Antibody Fv variants against an IrrE N-terminal-like domain-containing protein

The target is an IrrE N-terminal-like domain-containing protein, or one domain of it: MNTSSYKPRQITIGGQKYRIVYKKDLDDFGNLDVDKKIITIRENLNNKDRLDTLLHEAFHACLALSGLSYLIDDENKEEALVRAFDSLLLPVIKRELRKPYF

The starting Fv, numbered sequentially along each chain: VH: QVQLVQSGAEVKKPGASVKVSCKASGYTFTDYFMHWVRQAPGQGLEWMGEIFPGTGTTNYNEKFNTRVTMTRDTSTSTVYMELSSLRSEDTAVYYCVLDASDSDYYYERYWGQGTTVTVSS VL: DIQLTQSPSFLSASVGDRVTITCSASTSVDYLEWYQQKPGKAPKLLIYTTSNLQSGVPSRFSGSGSGTEFTLTISSLQPEDFATYYCHQESSNSATFGQGTKLEIK

None of these binders has been made or tested, so structures and outcomes alike are computed.

The binder bearing VH T57G is predicted to far outperform the starting design. In CDR-H2, threonine rests against target V21, whereas glycine only grazes target V21, Y22 and K23. The pose shifts: VH T58 pairs its backbone with that of target Y22, VH T55 gains a backbone hydrogen bond to target K23, and VH N59 meets target R9. VH D99 loses its salt bridges to target K17 and R19. Removing the side chain probably lets the loop settle along the target strand, and the glycine is carried forward.

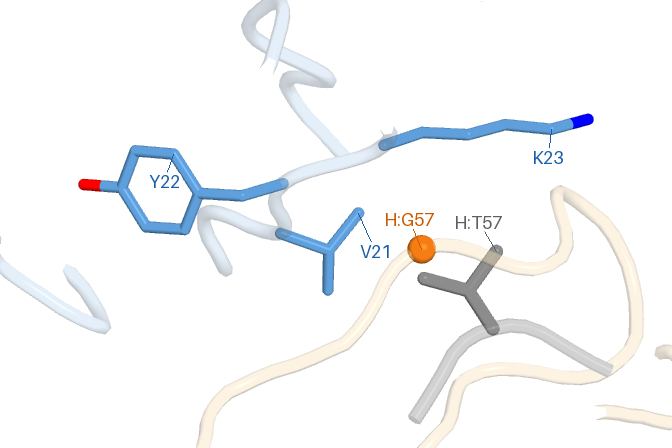
VH T57G beside target V21, Y22 and K23, with the old side chain gray, the new residue orange and the target blue. These views use one predicted model apiece and draw its polar contacts as dashes; the text goes by what most predictions agree on, which may be fewer bonds.

VH E50I appears to impair predicted binding severely. The CDR-H2 glutamate forms salt bridges with target R9 and R19, and with isoleucine the Fv cannot be placed reliably. A hydrocarbon side chain presumably leaves both arginines without a key counter-charge.

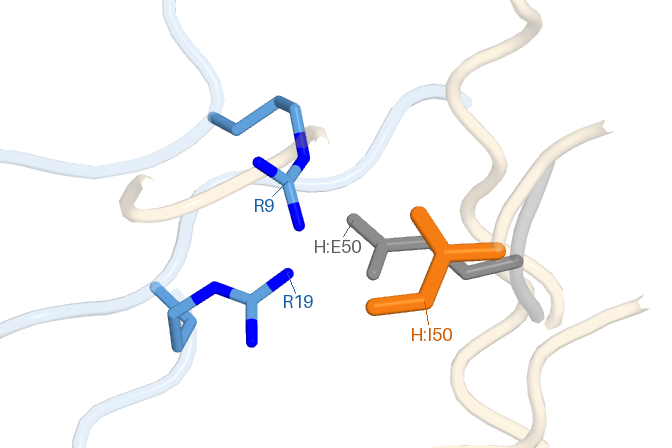
VH E50I, superposed on the earlier pose, with target R9 and R19.

My read on VH T58A is probably no real difference in computed affinity. Alanine keeps the main-chain hydrogen bond to target Y22, which needs no help from the threonine side chain. The design retains threonine.

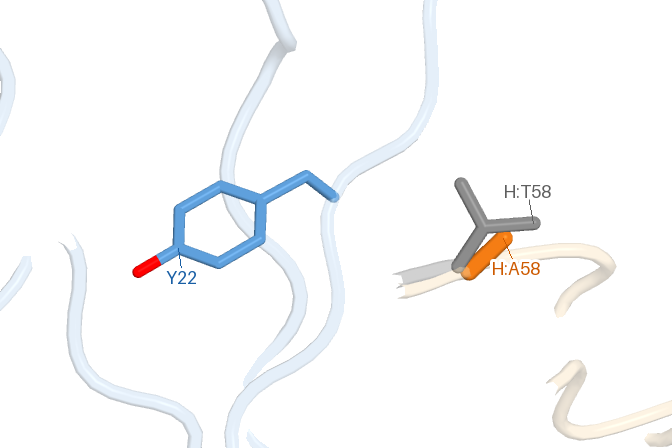
VH T58A next to target Y22.

In the variant with VH E50Q and T58V, modelled recognition of the target is far poorer than in the best design so far. No dependable pose emerges. Glutamine has the shape of glutamate but cannot form its salt bridges to target R9 and R19, so I suspect the lost charge, although valine at the pairing with target Y22 may contribute.

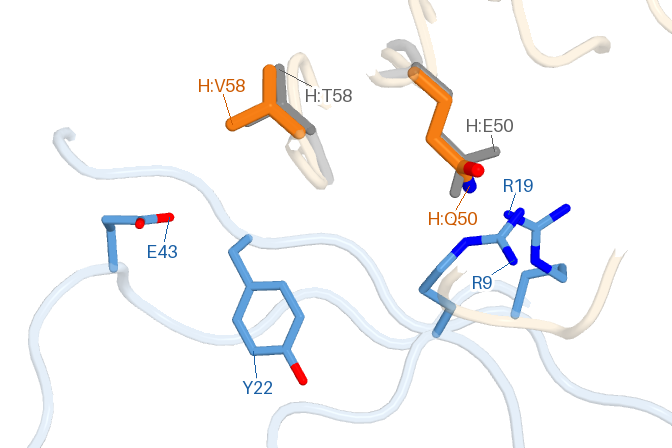
VH E50Q and T58V, superposed on the earlier pose, with target R9, R19, Y22 and E43.

The binder bearing VH T55V and VL T50V is predicted to outperform the best design so far, and both replacements are kept. VH V55 makes the same backbone hydrogen bond to target K23 as threonine, while VL position 50, in CDR-L2, has no lasting contact either way. The contacts neither explain the gain nor assign it to one valine.

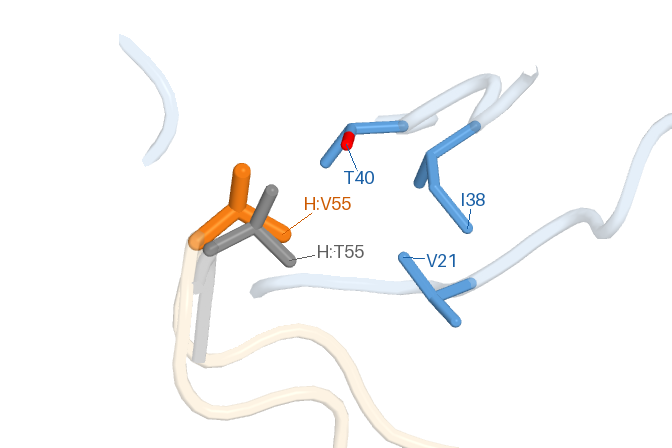
VH T55V with target V21, I38 and T40.

Together, VH V55P, G57A and N59L appear to impair modelled binding greatly, leaving no trustworthy pose. Proline constrains the backbone that bonds to target K23, and alanine adds bulk near target V21. Leucine lacks the amide with which asparagine, lying against target R9 and Y22, bonds to the backbone of target I20. Any of these could be responsible.

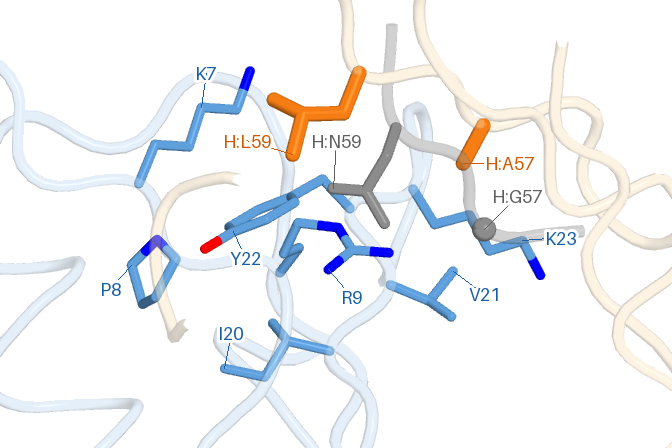
VH N59L and G57A with target K7 to R9 and I20 to K23.

I read VH D31L with VL S92F as a probable loss in predicted affinity. In CDR-H1, leucine trades a salt bridge with target K36 for a glancing touch. In CDR-L3, where serine only brushes target R9, phenylalanine lies against target P8 and makes a main-chain bond with R9. The lost ion pair may outweigh these additions, but the two effects are not separated.

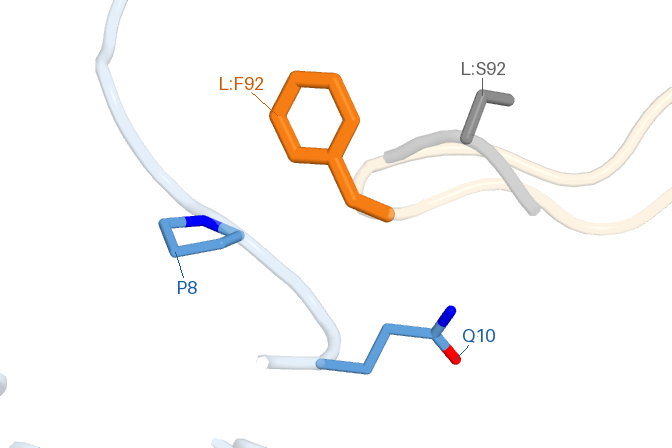
VL S92F near target P8 and Q10, with the old binder superposed on the new pose.

With VH F33W and VL S94D, predicted recognition is far poorer than in the best design so far. The CDR-H1 phenylalanine covers target R19, V21 and I38, and tryptophan loses I38 despite its size. VL D94 makes a backbone hydrogen bond to target R9, which serine hardly reaches. The larger ring may fit this patch badly, though the aspartate could share the blame.

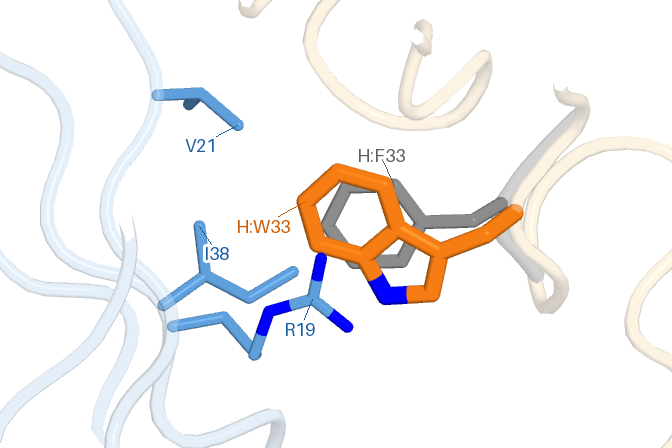
VH F33W with target R19, V21 and I38.

The binder bearing VH G57Y is predicted to underperform the best design so far. Tyrosine presses against target V21 and Y22, which glycine only skims, but the pose moves. Although some neighbours gain contacts, VH V55 loses its bond to target K23, VH F33 leaves target I38 and VH F52 leaves target K36. A side chain here seems to cost more nearby than it earns.

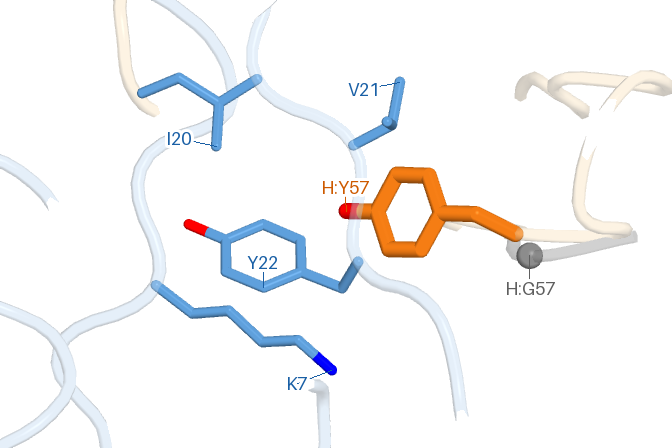
VH G57Y with target K7, I20, V21 and Y22, the old binder superposed on the new pose.

VH N59Q appears to weaken computed binding. Glutamine still lies against target R9 and Y22, but it bonds to the target backbone at K7 and P8 instead of I20. The extra methylene probably carries the amide past its better partner on the strand.

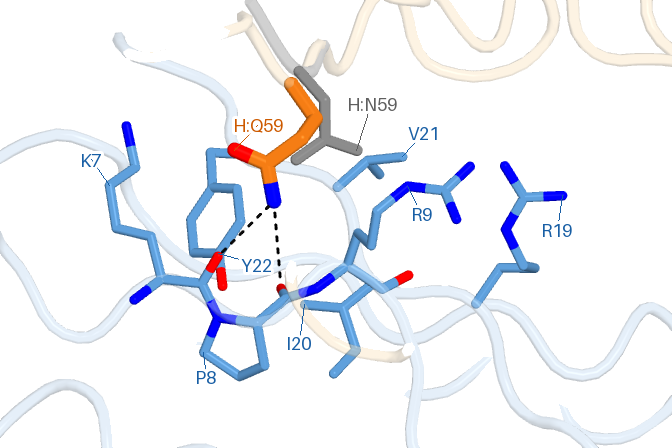
VH N59Q with target K7 to R9 and R19 to Y22.

My read on VH R109A with VL D30E and E90D is probably a gain in predicted affinity, and all three are carried forward. In CDR-L3, VL E90 scarcely meets target R9, whereas the shorter aspartate forms a salt bridge with it and a backbone hydrogen bond to target Q10. The other two positions have no persistent contact before or after. The aspartate offers the visible explanation, but it is not tested alone, and removing an arginine could also suit this basic surface.

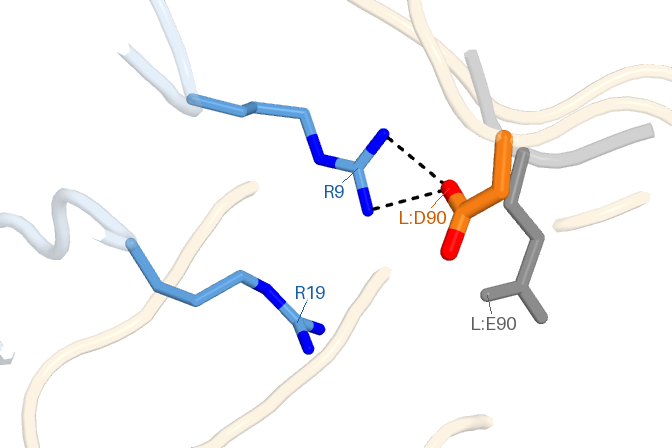
VL E90D with target R9 and R19.

In the VH E50Y variant, modelled recognition is much poorer than in the best design so far. Tyrosine leans on target R9 and bonds to the target backbone at R9 and I20, but both salt bridges are gone. VH T58 loses a hydrogen bond to target Y22, and VH N59 switches from target I20 to P8. As with isoleucine and glutamine, a neutral residue seems a poor substitute for the carboxylate.

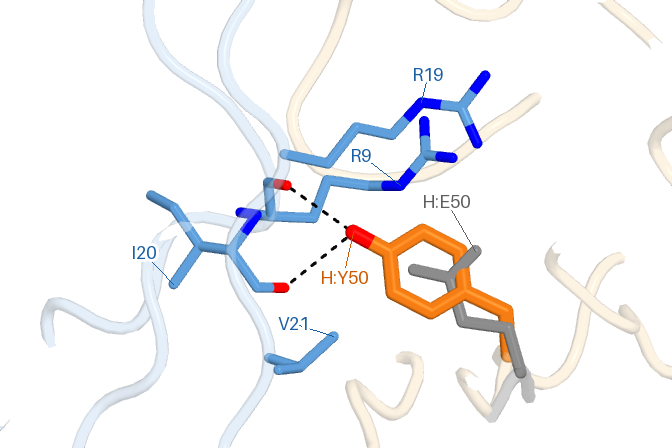
VH E50Y with target R9, R19, I20 and V21.

The binder bearing VH E108L is predicted to perform like the best design so far, and is not kept. Neither residue holds a contact from this CDR-H3 position. VH Y106 comes to rest on target K17 and R19 while VL S91 loses its bond to target Q10, changes that may offset each other.

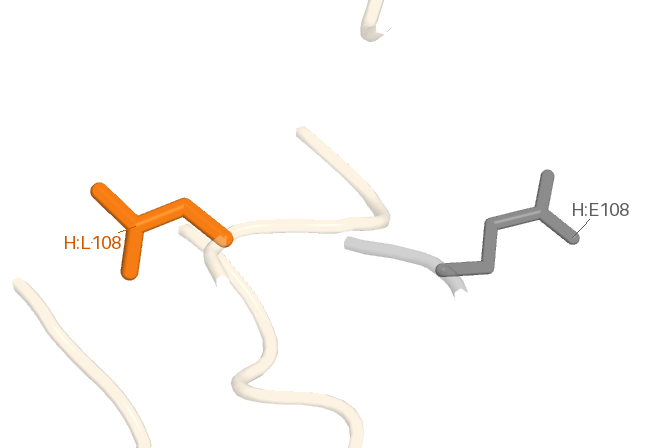
VH E108L, the old binder superposed on the new pose, with no target residue close enough to draw.

Reverting VH V55T, G57T and A109R together appears to impair predicted binding sharply. VH T57 again rests on target V21, the pose shifts, and the bonds from VH positions 55 and 58 to target K23 and Y22 disappear. VH R109 makes no stable contact. Starting contacts return, including the salt bridge from VH D99 to target K17, without compensating. Given the effect of VH T57G alone, losing the glycine is the likeliest cause.

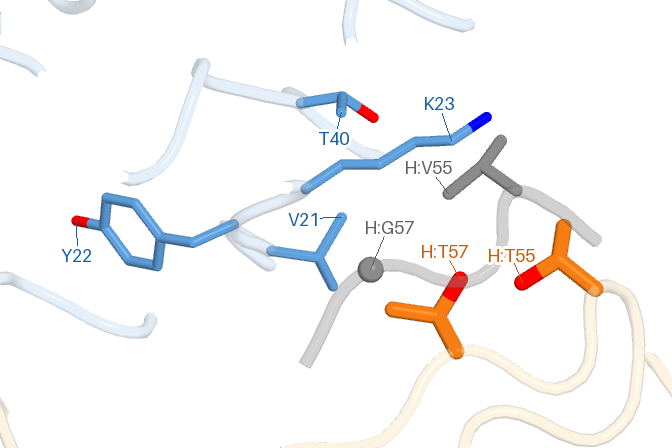
VH G57T and V55T with target V21, Y22, K23 and T40.

I read VH D102E as probably making no real difference to computed affinity. In this pose neither acid engages the target consistently from CDR-H3, so the extra length has little to act on. Aspartate stays.

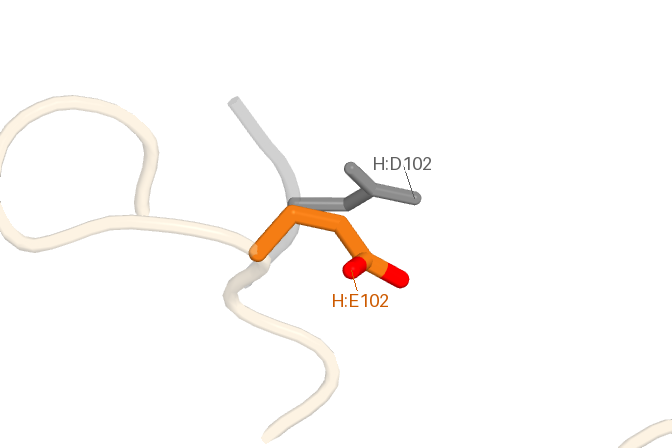
VH D102E, with no target residue close enough to draw.

In the variant with VH D102E, Y106S and E108L, predicted recognition about equals that of the best design so far, and none is adopted. All three original residues lack steady contacts, and of the new ones only serine brushes target R19. VH S101 gains a hydrogen bond to that arginine without evident benefit.

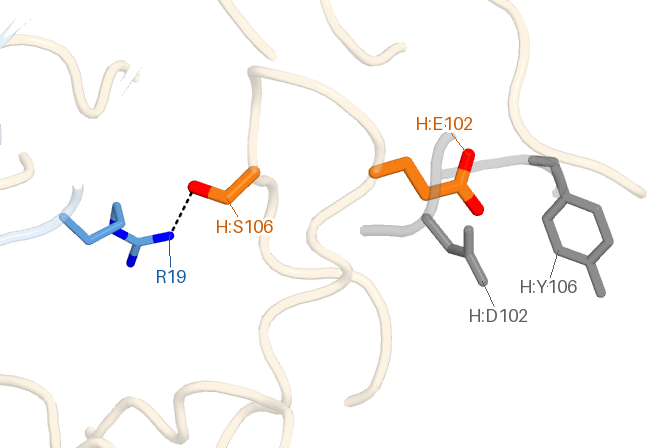
VH Y106S and D102E with target R19, the old binder superposed on the new pose.

The best design overall carries VH T55V, T57G and R109A with VL D30E, T50V and E90D. It has a confidently modelled interface and is predicted to bind far better than the start: VH: QVQLVQSGAEVKKPGASVKVSCKASGYTFTDYFMHWVRQAPGQGLEWMGEIFPGVGGTNYNEKFNTRVTMTRDTSTSTVYMELSSLRSEDTAVYYCVLDASDSDYYYEAYWGQGTTVTVSS VL: DIQLTQSPSFLSASVGDRVTITCSASTSVEYLEWYQQKPGKAPKLLIYTVSNLQSGVPSRFSGSGSGTEFTLTISSLQPEDFATYYCHQDSSNSATFGQGTKLEIK

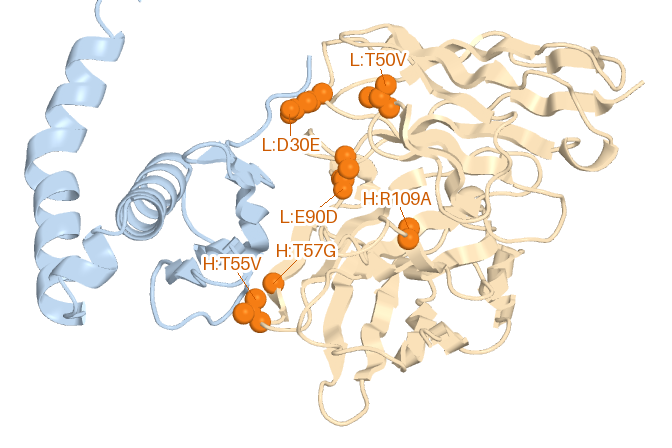
The final complex, with the target pale blue, the binder pale orange and the side chains changed from the start as orange spheres.

The predictions favor a binder that lays CDR-H2 along target I20 to K23 and meets the surrounding basic residues with acids. That means glycine at VH 57, backbone bonds from VH 55 and 58, and asparagine at VH 59. Glutamate at VH 50 pairs with target R9 and R19, supported by aspartates at VL 90 for target R9, VH 99 for target R19 and VH 31 for target K36. Phenylalanines at VH 33 and 52 cover the patch around target V21 and I38. The models argue against neutralizing VH 50, adding a side chain at VH 57 or lengthening VH 59 and, less certainly, against enlarging VH 33 or removing the charge at VH 31. VH 102, 106 and 108 tolerate the replacements tried but offer no predicted gain.